A histidine on the target's β-sheet is the landmark of this site, with the starting nanobody's CDR2 loop gathered around it. The target is the toxin HicA from the Parcubacteria group. Every structure here is a computer model, and every effect on binding is predicted from those models rather than measured.

The target sequence: MPKQKPLSGKEVIKIFESHGFQIKRSVGSHVRLTLFQDGNSYHITIPLHDELKKGTLHSIIKDFELSFGKEETNKWFFN

The starting nanobody: QVQLVESGGGLVQVGGSLRLSCVVSGSFSSLAVMGWYRQAPGKRREMVADITFDGDTDYAGSVKGRFTISRDNAKKTSYLQMNNVKPEDTGVYYCRLESMDIYWGQGTQVTVSS

A model of the two together, with the target as the first chain:
């Protein structure tokens, strides 16, 4: 199985921004991102940590895959 | 689909305490933010408290030090502990879930009486 890349919160935020998400606001050490598409909005909260816990990153990847599919997810999040 | 059910609202005396609960059913992101908003008669709905999936919190200035938000991820539940309540805390309290979509509860009335 391909392995998840070790990613920081900043790196993950940049991946989401390159896919149309915009930073909405921050809460504590977390950044809230929003994508507006076809009259709908989609939301995710990313911890702004230098190294994301593996379980947290797994959850982020699951949310990304729901929006952009497996092929795009493998490109950005897996080696 | 995602549903949010508030409970614990009611009448409370000035200076008293009340605990609100919101149980979330259905599938939602494990990164979801849980929150509480309130609306007094004739006013806009305002943020009261937010809590991230890993426990960071934010509060409106008017409630800081008196209210505490918490969550139990295993039970898919958020709590708002309201202490030292004031007449201006009267309103309908809505739980909010910010997942991929935003979901609201039906609201629960809190009335602070003297």
């Amino acid at each position: 199985m391909p392995k998840q890349k070790p990613l920081s919160g900043k790196e993950v935020i940049k991946i989401f921004e390159s896919h149309g998400f915009q930073i909405k606001r921050s809460v504590g050490s977390h950044v809230r991102l929003t994508l507006f598409q076809d009259g709908n909005s989609y939301h995710i909260t990313i911890p702004l940590h230098d190294e994301l816990k593996k379980g947290t990153l797994h959850s982020i990847i699951k949310d990304f895959e729901l929006s952009f599919g497996k092929e795009e997810t493998n490109k950005w999040f897996f080696n | 689909q995602v549903q949010l059910v508030e409970s614990g609202g009611g009448l409370v005396q000035v200076g008293g305490s009340l605990r609100l609960s919101c149980v979330v059913s259905g599938s939602f992101s494990s990164l979801a933010v849980m929150g509480w908003y309130r609306q007094a008669p004739g006013k806009r709905r305002e943020m009261v408290a937010d809590i991230t999936f890993d426990g960071d919190t934010d509060y409106a200035g008017s409630v800081k030090g008196r209210f505490t938000i918490s969550r139990d991820n295993a039970k898919k539940t958020s709590y708002l502990q309201m202490n030292n309540v004031k007449p201006e805390d009267t309103g309908v309290y809505y739980c909010r879930l910010e997942s991929m979509d935003i979901y609201w509860g039906q609201g629960t009335q809190v009335t602070v009486s003297s």

Numbering runs sequentially along each chain, with no antibody scheme. At the outset, CDR1 lies against the target helix bearing S59 and D63, CDR2 meets that histidine, target H30, and CDR3 pairs with the target strand at H43. Each step edits the best design so far, which we call the parent.

## Step 1: D56→I

We begin in CDR2 with D56→I. The aspartate hydrogen-bonds to target S29 and H30 and rests against the histidine.

Predicted affinity rises, and this becomes the parent. Isoleucine gives up the hydrogen bonds but touches target V27 as well as H30, and binder D58 now reaches V27 too. Covering this nonpolar spot probably outweighs the losses, which include a salt bridge from binder E98 to target R32.

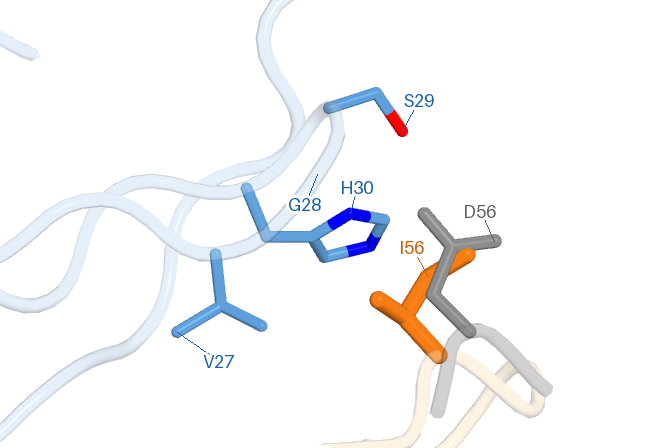
D56→I, with the old side chain in gray, the new one in orange, and target V27, S29 and H30 in blue. Dashes in these pictures mark polar contacts in a single prediction; the description keeps to bonds found in a majority of the models.

## Step 2: D54→H

Nearby, D54→H replaces another aspartate that leans on target H30 and hydrogen-bonds to it.

The variant is expected to be a much weaker binder, so the parent stays. Modelling yields no reliable placement on the target, leaving no new contacts to read. Perhaps H30 needs a small, acidic partner here.

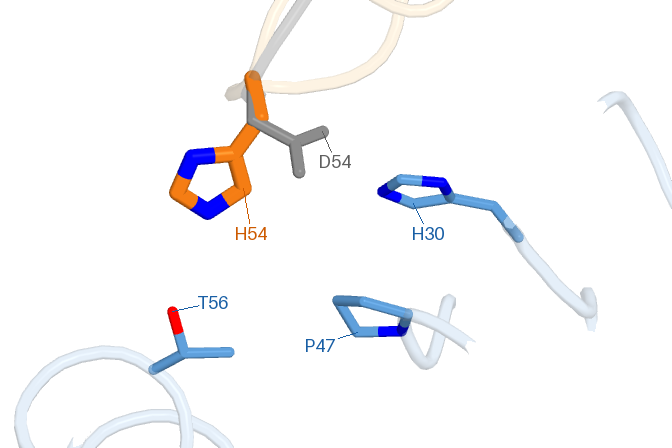
D54→H, overlaid on the parent's pose, with target H30, P47 and T56.

## Step 3: E98→K

In CDR3, E98→K reverses the charge of a side chain lying against target H43.

Predicted affinity falls sharply, and we keep glutamate. The bound arrangement is again uncertain. A plausible cause is repulsion, since target R32 is close by.

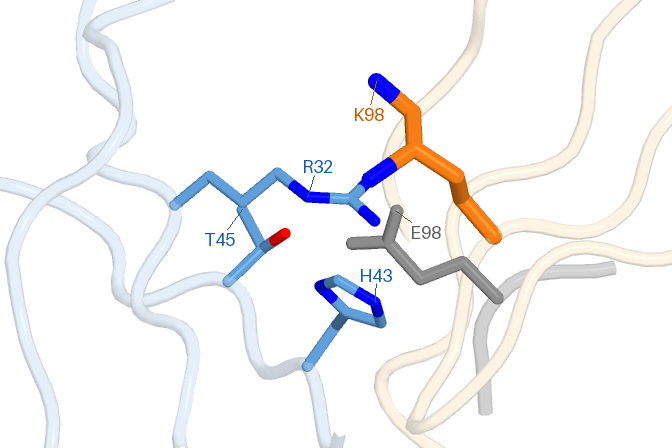
E98→K beside target R32, H43 and T45.

## Step 4: L31→I/F53→W

Now a pair, L31→I/F53→W. The leucine nestles among target I44, S59 and I60, while the phenylalanine covers target P47 and T56.

This design is expected to be a stronger binder, and both edits carry forward. Isoleucine keeps the leucine's partners, and tryptophan spreads over target H30, T45 and P47. A better nonpolar fit seems likely, but we cannot divide the credit between the edits.

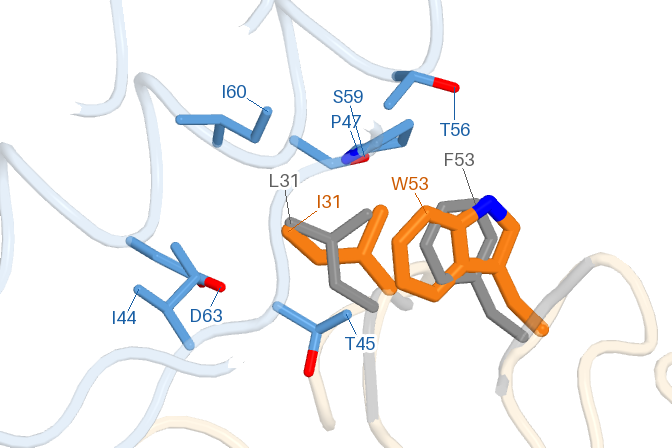
L31→I/F53→W among target I44, T45, P47, T56, S59 and I60.

## Step 5: D101→R

With D101→R we reverse another CDR3 charge, at an aspartate touching target Y42.

Predicted affinity rises, so arginine joins the parent. It lies along target N40 and Y42 and hydrogen-bonds to both. Its reach and its hydrogen-bond donors probably suit these uncharged, polar side chains.

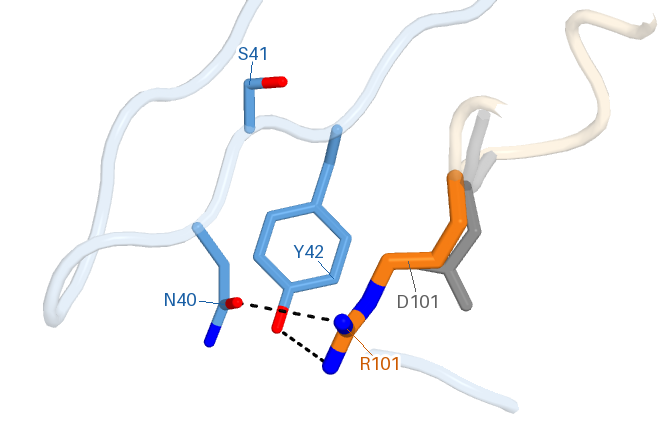
D101→R with target N40, S41 and Y42.

## Step 6: E98→H

E98→H puts a ring in place of the glutamate beside target H43.

We get a large fall in predicted affinity and leave the edit behind. The new histidine still touches H43, so the contacts explain little. The missing negative charge may be what matters.

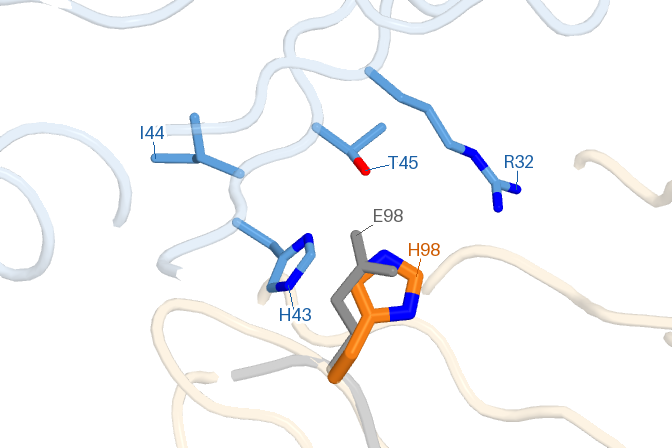
E98→H near target R32, H43, I44 and T45.

## Step 7: I56→D/D58→Y

Next comes I56→D/D58→Y. The isoleucine contacts target V27 and H30, while binder D58 touches V27 and forms a salt bridge with target R25.

The result is expected to be a far weaker binder, and neither edit stays. Aspartate 56 regains hydrogen bonds to target S29 and H30, and the tyrosine sits on target V27, bonding to its backbone. Losing the isoleucine's packing and the R25 salt bridge may both hurt, though the tyrosine's own effect is not isolated.

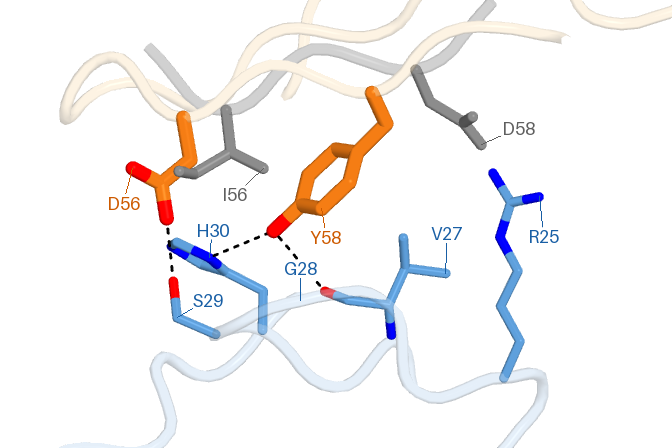
I56→D/D58→Y around target R25, V27, S29 and H30.

## Step 8: I56→Y

I56→Y places an aromatic side chain where isoleucine spans target V27 and H30.

Predicted affinity falls, and isoleucine remains. Tyrosine meets H30 but misses V27, as aspartate does, which suggests that reaching the valine is an important job of this position.

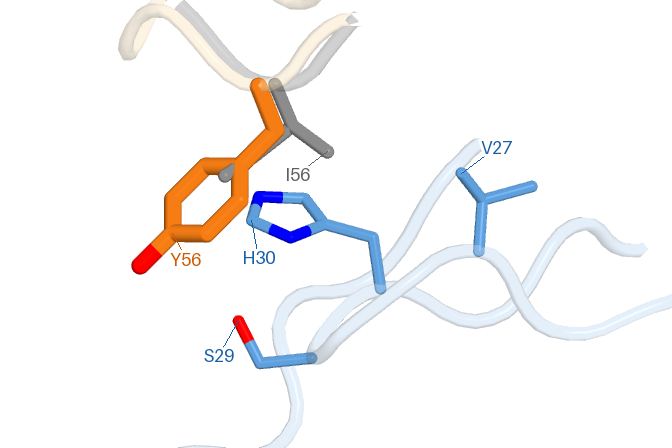
I56→Y beside target V27, S29 and H30.

## Step 9: V33→L

In CDR1, V33→L lengthens a side chain that only grazes target R32 and T45.

A weaker binder is predicted, so valine stays. Leucine presses against R32, binder D58 loses touch with target V27, and binder R96 now lies near target R32 instead of K24. The extra bulk may unsettle this charged neighbourhood.

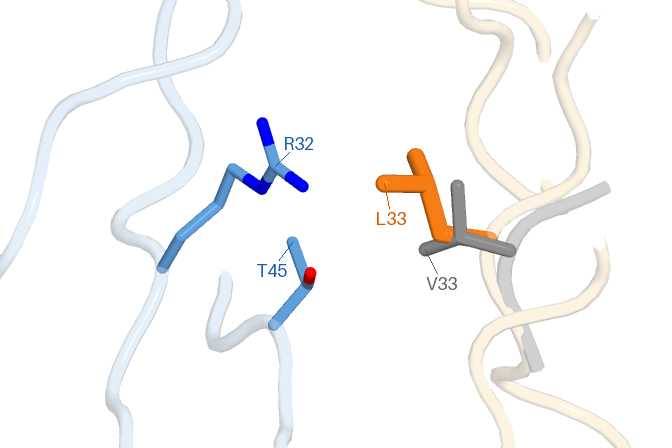
V33→L facing target R32 and T45.

## Step 10: D54→V

D54→V swaps the aspartate hydrogen-bonded to target H30 for a nonpolar residue of similar size.

Predicted affinity falls steeply, and the parent stands. No trustworthy complex emerges. Taken with the histidine variant, this suggests that the carboxylate matters and that small size is not enough.

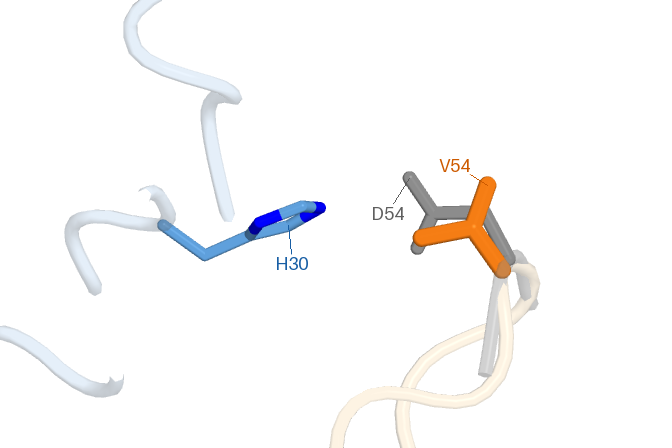
D54→V next to target H30.

## Step 11: W53→V

W53→V shrinks the side chain lying across target T45 and P47.

We expect a much weaker binder from this model, and tryptophan is retained. Valine makes no lasting contact with the target, and binder D54 stops packing against target H30. The large ring probably both fills space and steadies its neighbour.

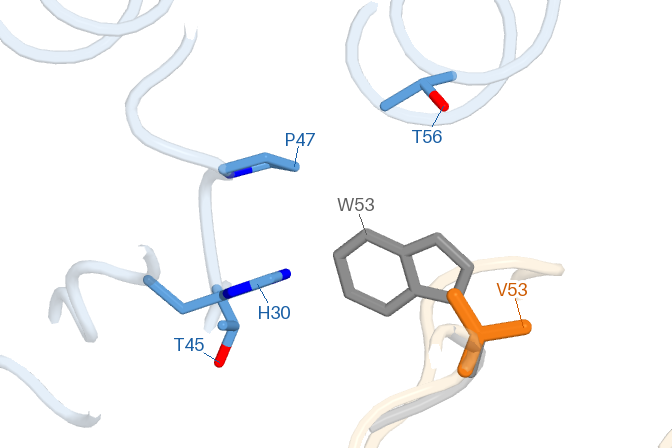
W53→V with target H30, T45, P47 and T56.

## Step 12: E98→Q

E98→Q keeps the shape of the glutamate against target H43 while removing its charge.

Predicted affinity falls, though less than with lysine or histidine, and glutamate stays. The contacts are unchanged. Since all these replacements remove the acid, a longer-range attraction to target R32 is a reasonable inference, even without a direct salt bridge in the parent.

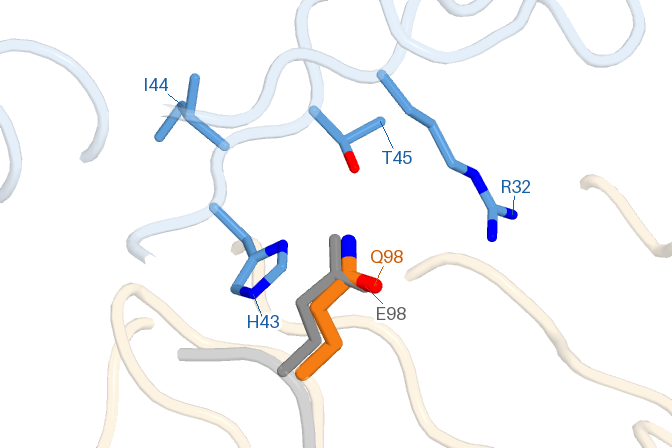
E98→Q alongside target R32, H43, I44 and T45.

## Step 13: M100→Y

M100→Y alters a residue that touches target F21, I44 and D63, with its backbone hydrogen-bonded to that of target H43.

Here predicted affinity rises, giving us a new parent. Tyrosine keeps the backbone bond, settles among target F21, Y42, D63, L66 and S67, and hydrogen-bonds to S67. Filling this space between strand and helix apparently outweighs a lost hydrogen bond from binder S29 to target D63.

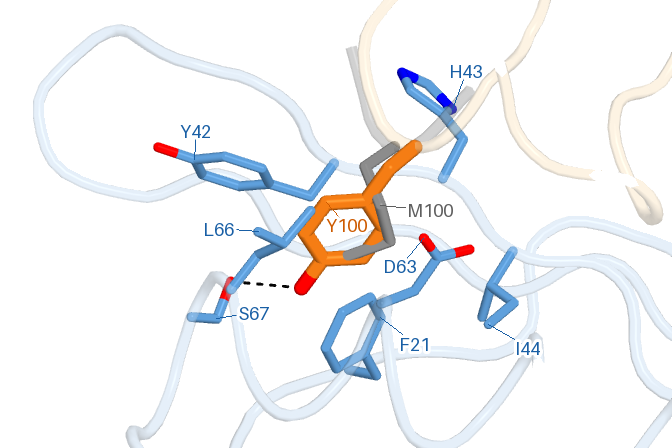
M100→Y among target F21, Y42, H43, D63, L66 and S67.

## Step 14: I56→L

I56→L moves a branch in the side chain resting on target V27 and H30.

Predicted affinity is essentially unchanged, and the parent keeps isoleucine. Leucine reaches the same partners, so a medium-sized aliphatic group seems to matter more than its exact branching.

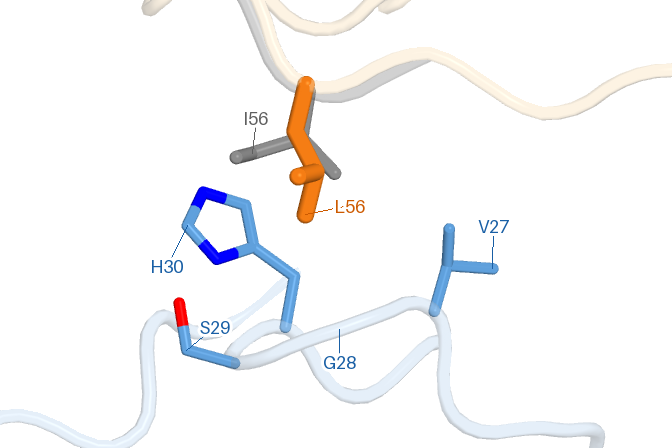
I56→L against target V27, S29 and H30.

## Step 15: Y100→I

Y100→I replaces the ring that lies among target F21, Y42, D63 and L66 and hydrogen-bonds to S67.

The variant is expected to be a weaker binder, so we keep tyrosine. Isoleucine preserves the backbone pairing and touches Y42 and D63, but loses F21, L66 and S67. Both methionine and tyrosine extend to F21, so length probably counts.

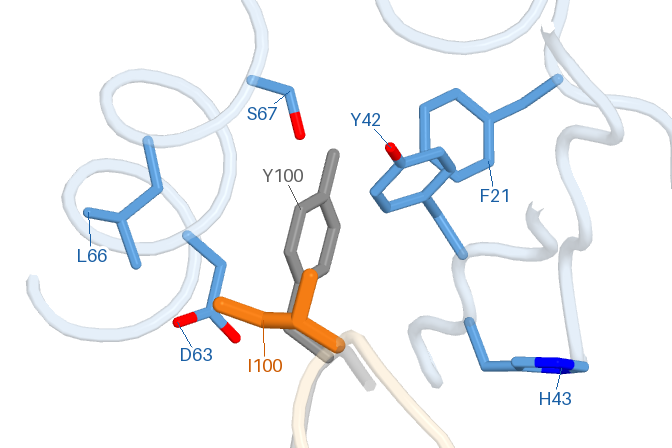
Y100→I with target F21, Y42, D63, L66 and S67.

## Step 16: D54→H

D54→H now appears on the current parent, where the aspartate still touches and hydrogen-bonds to target H30.

Predicted affinity falls a long way, and the edit is dropped. This time we can see the histidine making the same kinds of contact, so those don't explain the result. As with valine, loss of the carboxylate is the likely cause.

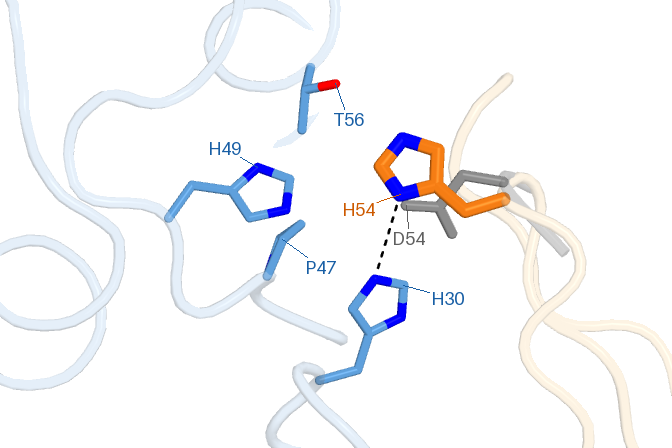
D54→H near target H30, P47, H49 and T56.

## Step 17: I31→Y

I31→Y enlarges the residue tucked among target I44, T56, S59 and I60.

A far weaker binder is expected, and isoleucine holds its place. Tyrosine lies along target G55, T56 and S59, away from I44 and I60, and binder S30 loses its hydrogen bond to S59. The ring seems too large for a recess that accepts leucine or isoleucine.

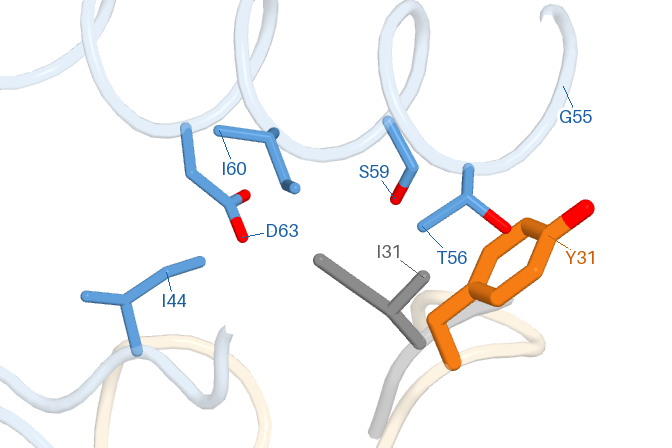
I31→Y by target I44, G55, T56, S59 and I60.

## Step 18: S29→Q/S30→M

S29→Q/S30→M changes neighbouring binder serines. The first only brushes target S59 and D63, and the second hydrogen-bonds to S59.

Predicted affinity falls heavily, and both serines stay. Glutamine bonds to target D63 and the S59 backbone, but methionine hardly meets the helix. Losing the bond from binder S30 may be responsible, although the paired edits leave that open.

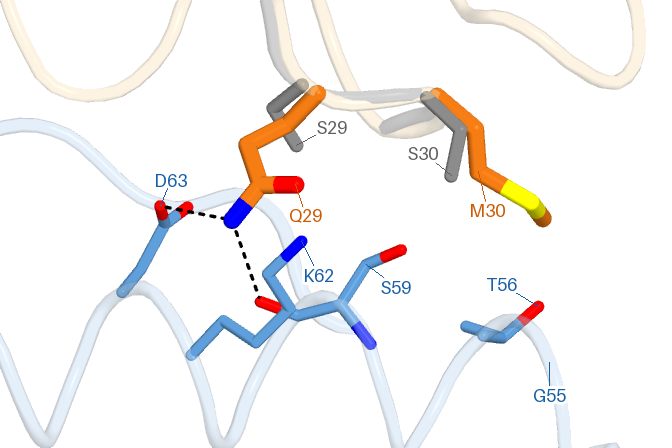
S29→Q/S30→M along target G55, T56, S59, K62 and D63.

## The resulting design

The best design is the one from step 13, carrying L31→I/F53→W/D56→I/M100→Y/D101→R. It is expected to be a much stronger binder than the start, and its interface is modelled with confidence.

Its sequence: QVQLVESGGGLVQVGGSLRLSCVVSGSFSSIAVMGWYRQAPGKRREMVADITWDGITDYAGSVKGRFTISRDNAKKTSYLQMNNVKPEDTGVYYCRLESYRIYWGQGTQVTVSS

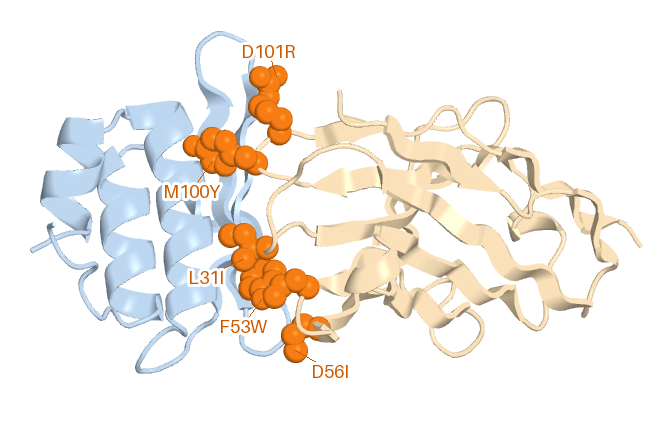
The whole final complex, with the target in pale blue, the binder in pale orange, and side chains that differ from the start as orange spheres.

So what does this target want? In CDR2, the predictions favor a large aromatic at 53 over target T45 and P47, aspartate at 54 for target H30, and isoleucine or leucine at 56 to reach target V27. Binder D50 and D58 supply salt bridges to the target's arginines. In CDR1, they favor a compact aliphatic residue at 31 against target I44 and I60, with serine retained at 30 to bond to target S59.

In CDR3, the predicted preferences are glutamate at 98, tyrosine at 100 between strand and helix, and arginine at 101 beside target N40 and Y42. The predictions argue against removing the acids at binder positions 54 and 98, shortening 53 or 100, enlarging 33, or putting tyrosine at 31 or 56.